# Editing an antibody Fv against the cold shock-like protein CspE

## The starting design

The starting design is an antibody Fv that grips the A58–K59 loop of CspE, a cold shock-like protein from Priestia. All structures and binding outcomes here are computed predictions rather than measurements.

Target: MSKHKGTVKSFNQSKGSGSITPEDGSKEVFVHSNAIDHEEYKNLSEGQKVEFEIQEGAKGPSAIKVHPVD

Starting design: VH: EVQLQESGPSLVKPSQTLSLTCSVTGDSITNDHWSWIRKFPGNKLEYMGYIDSDGDTYYHPSLKSRISITRDTSKNQYYLQLNSVTTEDTATYYCASLFDFVWGAGTTVTVSS VL: DIVLTQSPATLSVTPGDSVSLSCRASQSVRNELHWYQQKSHESPRLLIKYASDLESGIPSRFSGSGSGTDFTLSINSVETEDFGMYFCQQDAEFPMTFGGGTKLEIK

Predicted complex (target, then binder):
């Protein structure tokens, strides 16, 4: 179980994708709106703080189970 | 809007190196991962590899000894080199953005004497 | 390598028919399965991403379903412009792989 914290670097709402900068200084991870674990919102904003898990895949690391934190 | 365009020779002789260029407009190549894909006669598609936003490369194991993907961020271009080609490398070659799913128009390369 | 097996290889239909195309993965690809259409002398066009997400600009008669190993592309009321090749592609595990394709042709 690997919970990570990070800050949204960018999110393109029309494409539903963006990237997150992890707090631990590891590589940026990609995020798609289908990975957002929040019923009210499927979008992220630049600078938003989030928790997430990292899924390794053929395209490199991606964020899953993404949700906002304060 | 991201657009990709392949360029390079349409005919390459066996044992030579196939070299292709992908020109990217509408986004910086540091913002996505960038692929080369080829389609053989008979409609079989093969994913050859990609260069990530940091410049690291990932190659199909069957091509690893012969393939090189590089980029020039100042020209917003990335490149394919495939060494020691044979007639079995005859295909249409595509460049593509990995996370945007945008493909170039493709360039047909024939390997023949 | 993850093998994607598409069936049928060829599907002959009359415009107006509804069809389903199958893609089976040799191991789970979760939802990392994408569908492309390729017409003669054109580059592939993304139809469905992440198993079920319809790409912007693609007609709503296209839909995708499935997860894990079994995936379906559905076309409600095929139109004449829909004839061509359809490919599935996975990016859950490297190397990324494509299915062998289904040719949708006029009966």
């Amino acid at each position: 179980m690997s919970k990570h914290k990070g800050t949204v670097k960018s999110f393109n709402q029309s494409k539903g994708s963006g990237s997150i900068t992890p707090e631990d200084g590891s590589k940026e991870v990609f995020v798609h709106s289908n990975a957002i674990d929040h019923e009210e919102y499927k979008n992220l904003s630049e600078g938003q703080k989030v928790e997430f898990e990292i899924q390794e895949g053929a395209k490199g690391p991606s964020a899953i189970k993404v949700h906002p934190v304060d | 809007e991201v657009q990709l365009q392949e360029s390079g020779p349409s005919l390459v002789k066996p044992s030579q190196t196939l070299s292709l260029t992908c020109s990217v407009t509408g986004d910086s190549i540091t913002n996505d991962h960038w692929s080369w894909i080829r389609k053989f006669p008979g409609n079989k598609l093969e994913y050859m590899g990609y260069i990530d936003s940091d410049g690291d490369t990932y190659y199909h194991p069957s091509l690893k000894s012969r393939i090189s993907i590089t980029r020039d961020t100042s020209k917003n271009q990335y490149y394919l080199q495939l060494n020691s080609v044979t007639t079995e490398d005859t295909a249409t070659y595509y460049c593509a953005s990995l996370f945007d799913f945008v493909w170039g128009a493709g360039t047909t390369v024939t390997v023949s004497s | 390598d993850i093998v994607l097996t598409q069936s049928p290889a060829t599907l002959s239909v009359t415009p107006g028919d509804s069809v389903s195309l199958s893609c089976r993965a040799s191991q789970s690809v979760r939802n990392e399965l994408h569908w492309y259409q390729q017409k003669s002398h054109e580059s592939p066009r993304l139809l469905i991403k992440y198993a079920s997400d319809l790409e912007s600009g693609i007609p709503s008669r296209f839909s995708g379903s499935g997860s894990g190993t079994d995936f379906t592309l559905s076309i409600n009321s095929v139109e004449t412009e829909d004839f061509g090749m359809y490919f599935c592609q996975q990016d859950a595990e490297f190397p990324m792989t494509f299915g062998g394709g289904t040719k949708l042709e006029i009966k």

Numbering runs sequentially along each chain. Binder residues are marked heavy or light, and all others belong to the target.

K59 forms a salt bridge with light D91 and lies against heavy L98, heavy F99 and light M96. Heavy H33 and Y50 hydrogen-bond to the loop's backbone. Further out, heavy D52, D54 and D56 pair with K27, heavy D100 pairs with K15, and heavy F99 reaches F30. Each design is built on, and compared with, the best so far, called the incumbent.

## The rim and center of the interface

Design 1 combines heavy Y58P and light N31M, replacing residues that graze K27 and N34, respectively. The modeled complex suggests that binding is essentially unchanged, and the incumbent stays. Neither new residue holds a steady contact, and the old ones probably contribute little.

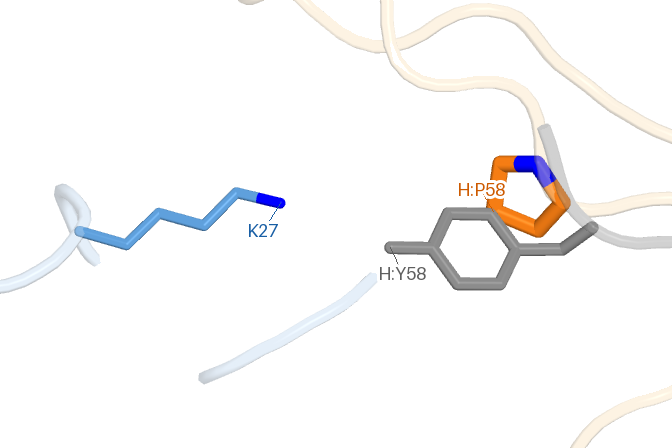
Heavy Y58P is shown near target K27, with the old side chain gray, the new one orange and target residues blue. In every panel, a dashed line is a polar contact in that particular model; the text follows the consensus of the predictions, so the two can differ.

Design 2 carries heavy L98F, light Y50K and light E93Y. Heavy L98 rests on K59, light Y50 touches H32 and hydrogen-bonds to K59, and light E93 brushes A58. The resulting complex is likely far looser than the incumbent's, and the variant cannot be placed reliably. Added bulk and positive charge near K59 are plausible causes, but neither is isolated.

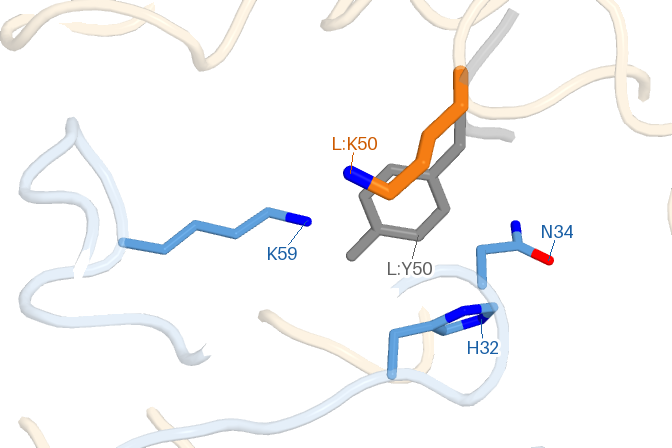
Light Y50K is shown with target H32, N34 and K59.

## The heavy-chain loops and their surroundings

Design 3 pairs heavy S53L, at a position without steady contact, with heavy F101R, where the phenylalanine grazes K59. Predicted affinity turns out higher, and this becomes the incumbent. Heavy L53 settles against E28, V29 and F30, while heavy R101 sits near the like charge of K59. The pose shifts, bringing heavy D54 against E28 and taking light R30 away from Q55. Burial of the leucine seems the likelier benefit, although the edits are not separated.

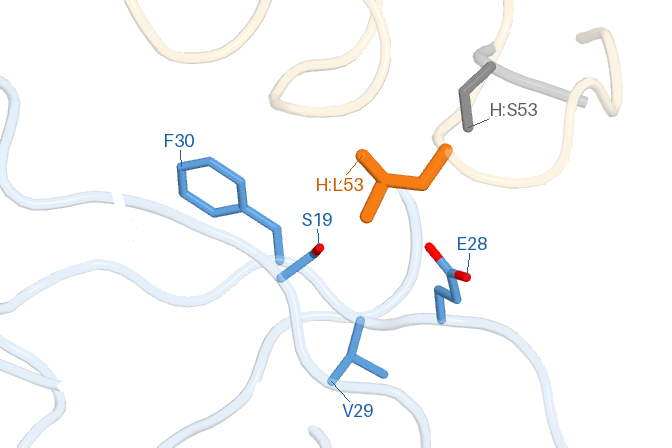
Heavy S53L is shown with target S19, E28, V29 and F30.

Design 4 makes heavy Y58R alone, replacing the tyrosine that skims K27. This variant is predicted to bind about as well as the incumbent and is not kept. The arginine hydrogen-bonds to the backbone of G57 and A58, perhaps only repaying the cost of immobilizing a flexible side chain.

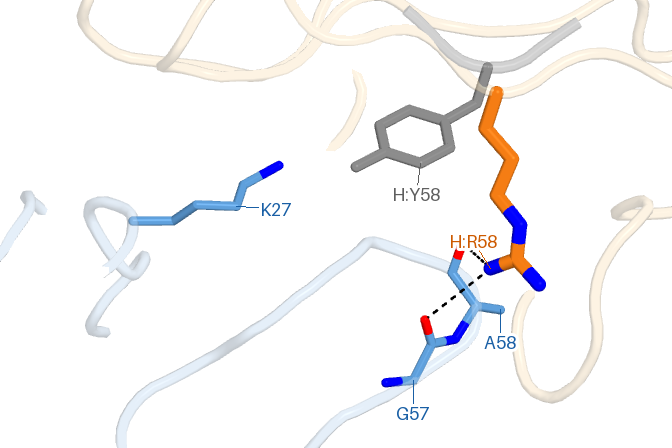
Heavy Y58R is shown with target K27, G57 and A58.

Design 5 makes heavy D56S, where the aspartate forms a salt bridge with K27. Predicted binding deteriorates, so the edit is dropped. The serine scarcely reaches K27, and heavy D54 also loses its bridge. A new hydrogen bond from heavy Y58 to K27 apparently cannot replace the charge pairing.

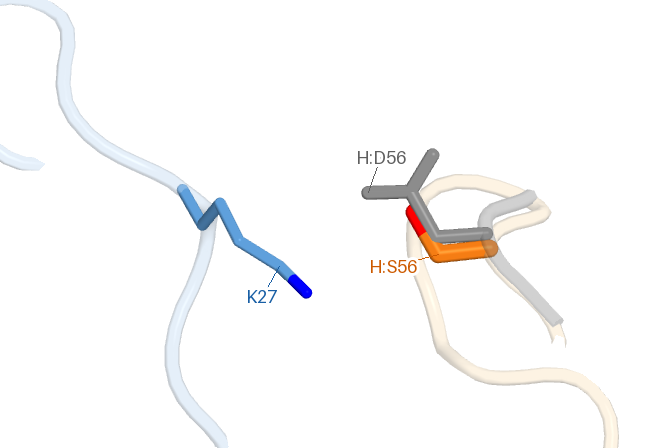
Heavy D56S is shown with target K27.

Design 6 combines heavy D100G and light D91N, replacing the acidic partners of K15 and K59, respectively. Following these edits, modeled binding is severely impaired and no dependable pose emerges. Two lysines losing their counter-charges could explain this, though the share of each is unknown.

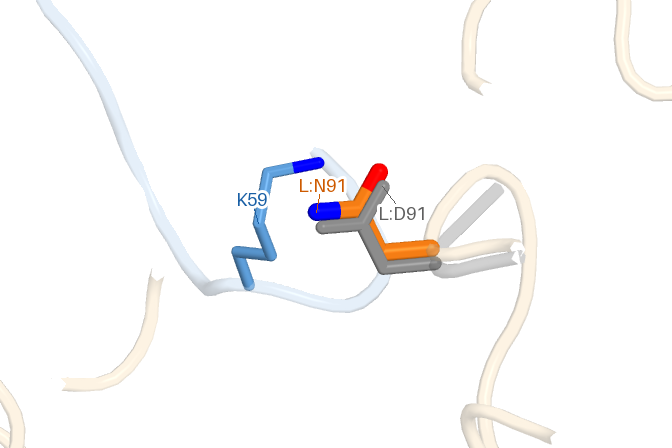
Light D91N is shown with target K59, with the variant laid onto the earlier design's pose.

Design 7 carries heavy D54S, Y58R and L98T. Heavy D54 bridges to K27 and bonds to the backbone of E28, close to that residue's negative charge. Heavy Y58 grazes K27, and heavy L98 lies against K59. The modeled complex suggests tighter binding, and all three edits enter the incumbent.

Heavy S54 still touches K27, heavy R58 bonds to the A58 backbone, and heavy T98 stays against K59. Heavy G26 and D27 now reach N12, and heavy N31 meets G18. Relief of repulsion from E28 may contribute, but no edit can be credited alone.

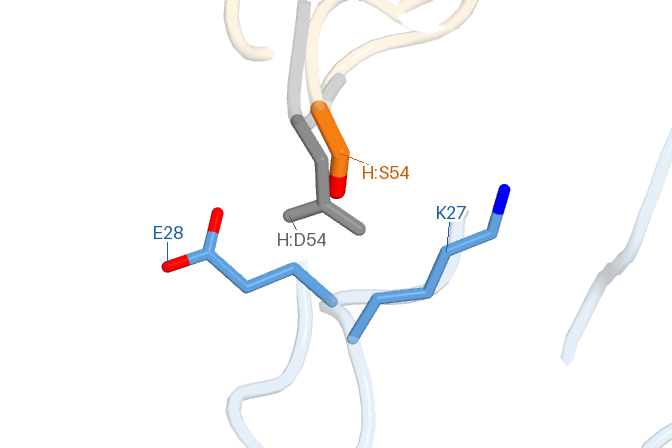
Heavy D54S is shown with target K27 and E28.

Design 8 makes heavy D32N, at a residue only marginally in contact with K15 and F30. The complex is likely no tighter or looser than the incumbent's, and the edit is set aside. The asparagine rests on F30 and heavy Y50 gains contact with G60, apparently for little net benefit.

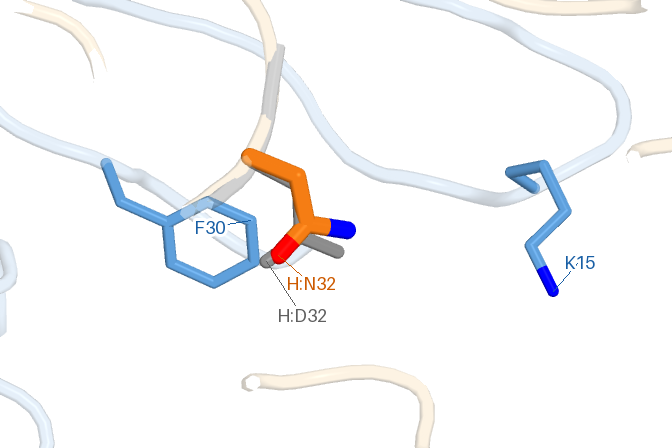
Heavy D32N is shown with target K15 and F30.

## Around the A58–K59 loop

Design 9 combines heavy R58P, heavy T98R and light D91P. Heavy R58 bonds to the A58 backbone, while the other two residues flank K59, light D91 through a salt bridge. Computed affinity turns out far lower, with no trustworthy placement. Removing an acid and adding a base beside K59 probably makes its pocket inhospitable, and the prolines may also distort the binder.

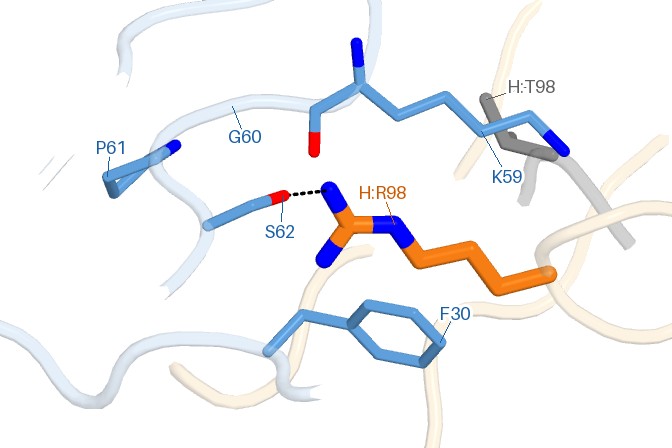
Heavy T98R is shown with target F30, K59, G60, P61 and S62.

Design 10 makes light D91Y alone, replacing that salt-bridging aspartate. This variant is predicted to bind much worse and is discarded. The tyrosine still lies against K59 but cannot balance its charge, and light E32 loses its own bridge to K59. The enclosed lysine appears to need charge compensation as well as contact.

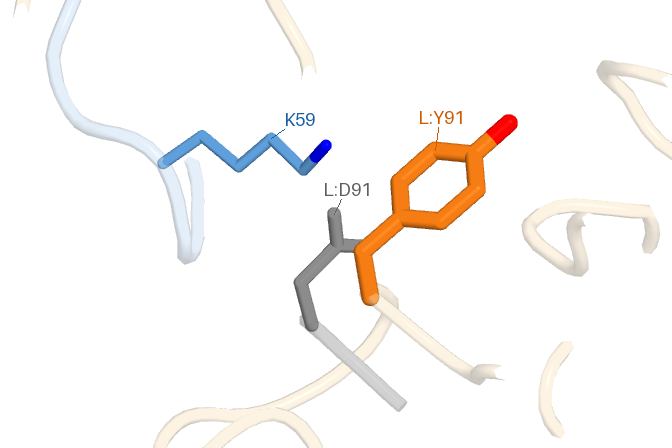
Light D91Y is shown with target K59.

Design 11 carries heavy Y50R, heavy S54G and light M96I. Heavy Y50 touches K59 and bonds to the G60 backbone, heavy S54 touches K27, and light M96 covers A58 and K59. Predicted binding remains comparable, so the incumbent stands. Heavy R50 bonds to the backbone of A58 and K59, while the glycine and isoleucine make only faint contact. Gains and losses may cancel. Heavy D52 also loses its bridge to K27.

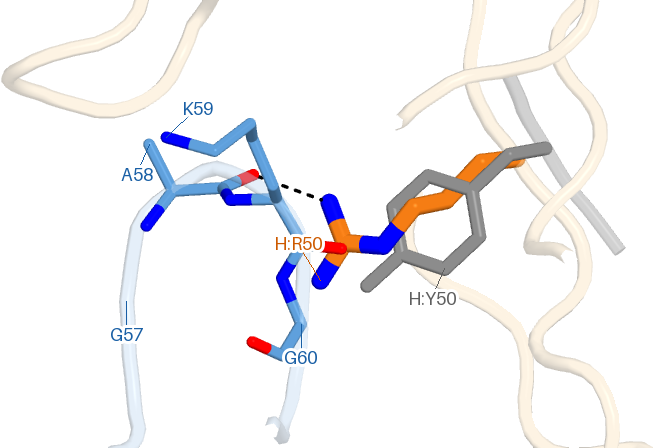
Heavy Y50R is shown with target G57, A58, K59 and G60.

## Heavy CDR2 and light CDR3

Design 12 makes heavy D52T, where the aspartate pairs with K27. Following this edit, the complex shows improved predicted binding and becomes the incumbent. The threonine merely brushes P61, but heavy Y50 gains a bond to the A58 backbone and contact with G60, and heavy D56 closes against K27. The benefit seems indirect: with heavy D56 serving K27, the other acid may be dispensable, and its replacement may let neighbors seat better.

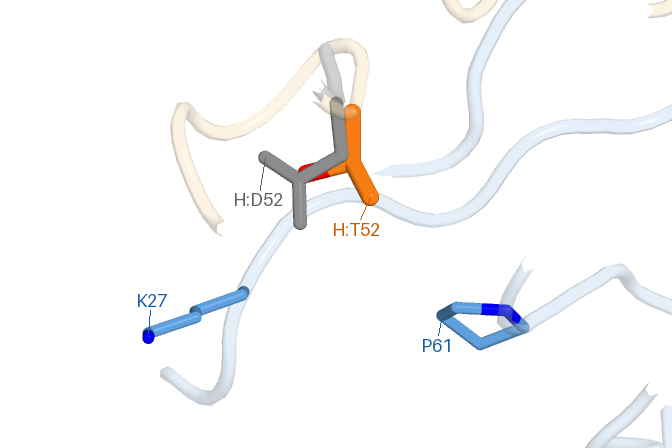
Heavy D52T is shown with target K27 and P61.

Design 13 combines heavy L53S, heavy R58K and light D91E. The leucine covers S19, E28, V29 and F30, the arginine bonds to the backbone of G57 and A58, and the aspartate pairs with K59. The modeled complex suggests much looser binding than the incumbent's. The serine only skims E28 and F30, and the lysine finds no steady partner. The glutamate keeps its bridge to K59, although heavy H33 and light E32 lose their bonds to that residue.

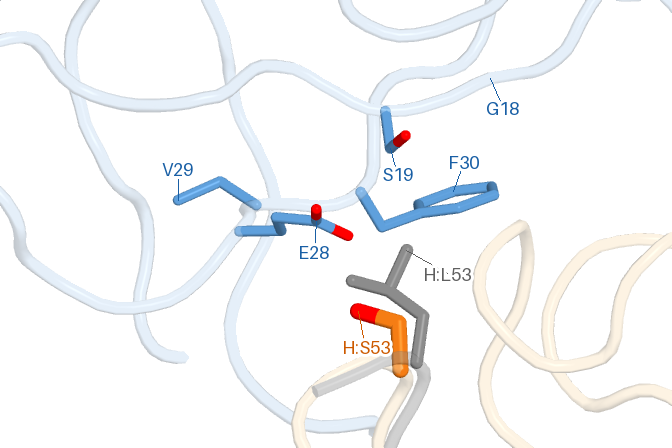
Heavy L53S is shown with target G18, S19, E28, V29 and F30.

Design 14 pairs light D91E, again at the partner of K59, with light F94D, whose ring rests on A58. This complex is likely about as tight as the incumbent's, and neither edit is kept. The glutamate preserves the salt bridge, while light D94 hardly reaches A58. Since glutamate is tolerated here, the predicted loss in design 13 probably stems mainly from its heavy-chain edits.

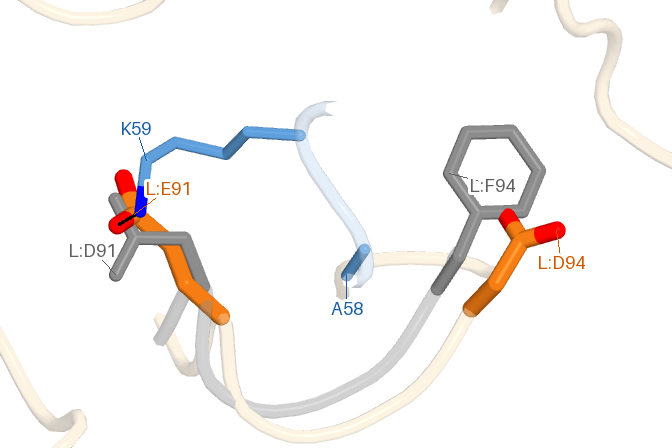
Light D91E and light F94D are shown with target A58 and K59.

## The contacts from F30 to S62

Design 15 carries heavy F99E and light D91K. The phenylalanine lies across F30, K59 and S62, and the aspartate bridges to K59. Predicted affinity turns out lower, and the incumbent stays. Heavy E99 takes over the salt bridge, while light K91 lies against K59. The relocated acid may soften the loss relative to design 10, but it gives up the ring's contacts with F30 and S62.

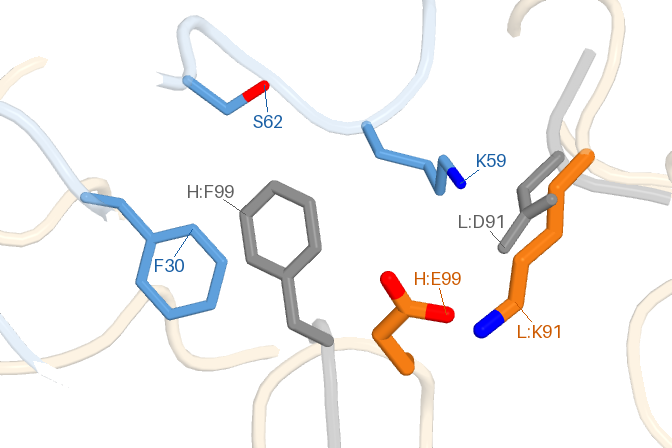
Heavy F99E and light D91K are shown with target F30, K59 and S62.

Design 16 makes heavy F99Y at that same ring. The variant is expected to bind worse and is dropped. Tyrosine retains F30 and K59 and bonds to the G60 backbone, but loses S62. Heavy H33 moves its backbone bond from K59 to P61, as it also does in design 15, suggesting that the hydroxyl disturbs a close fit.

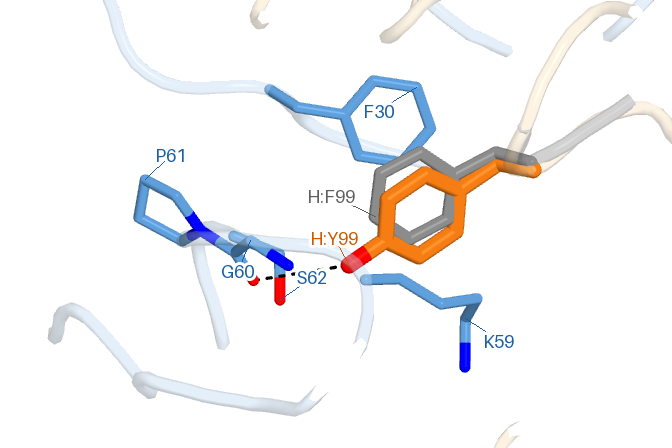
Heavy F99Y is shown with target F30, K59, G60, P61 and S62.

Design 17 makes heavy R58H, where the arginine bonds to the backbone of G57 and A58. Modeled binding deteriorates, and the edit is not kept. The shorter histidine makes no steady contact. Because arginine brings no clear gain in design 4, its value probably depends on the surrounding edits.

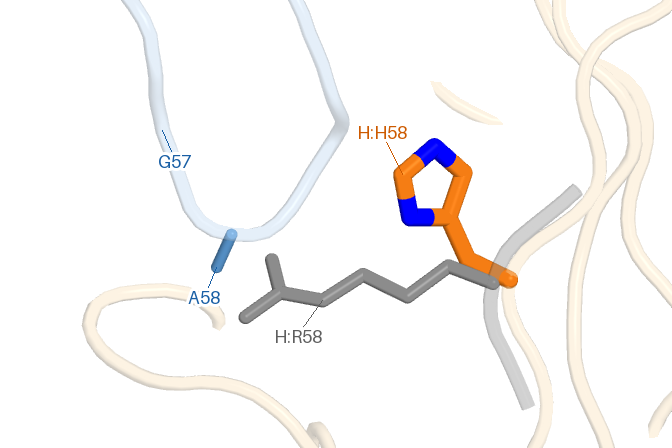
Heavy R58H is shown with target G57 and A58.

## The final design and what CspE favors

Design 12 is the best overall, with a confidently modeled interface and far better predicted binding than the start. It carries heavy D52T, S53L, D54S, Y58R, L98T and F101R, with the light chain unchanged.

Final design: VH: EVQLQESGPSLVKPSQTLSLTCSVTGDSITNDHWSWIRKFPGNKLEYMGYITLSGDTRYHPSLKSRISITRDTSKNQYYLQLNSVTTEDTATYYCASTFDRVWGAGTTVTVSS VL: DIVLTQSPATLSVTPGDSVSLSCRASQSVRNELHWYQQKSHESPRLLIKYASDLESGIPSRFSGSGSGTDFTLSINSVETEDFGMYFCQQDAEFPMTFGGGTKLEIK

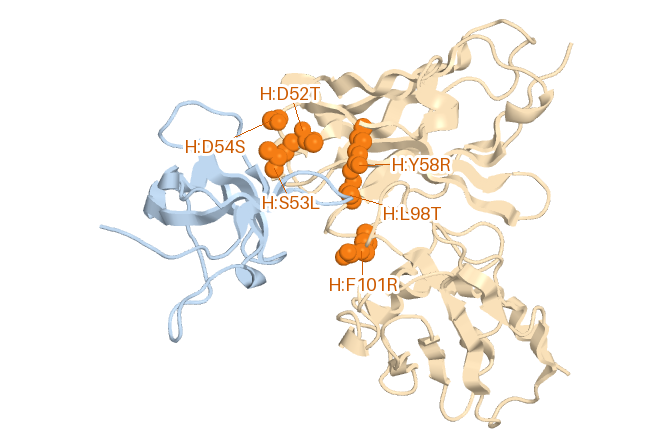
The whole final complex is shown with the target pale blue, the binder pale orange and side chains that differ from the start as orange spheres.

The predictions favor a snug, acidic pocket for K59. Light 91 suits aspartate and tolerates glutamate, with light E32 nearby. Heavy 99 prefers phenylalanine to tyrosine across F30, K59 and S62. Heavy H33, Y50 and R58 hydrogen-bond to the G57–G60 backbone, and in this setting heavy 58 prefers arginine to histidine.

Beside the pocket, the favored designs place hydrophobic leucine at heavy 53, over S19 and E28–F30. K27 is best served by aspartate at heavy 56, with small neutral residues at heavy 52 and 54. Heavy D100 pairs with K15, though it is never edited alone.

The predictions argue against removing the negative charge at light 91 or heavy 56. Large side chains at heavy 98 are also suspect, on evidence from combined edits only. An extra salt bridge or hydrogen bond is not automatically favored, and appears to help only when neighboring residues still fit.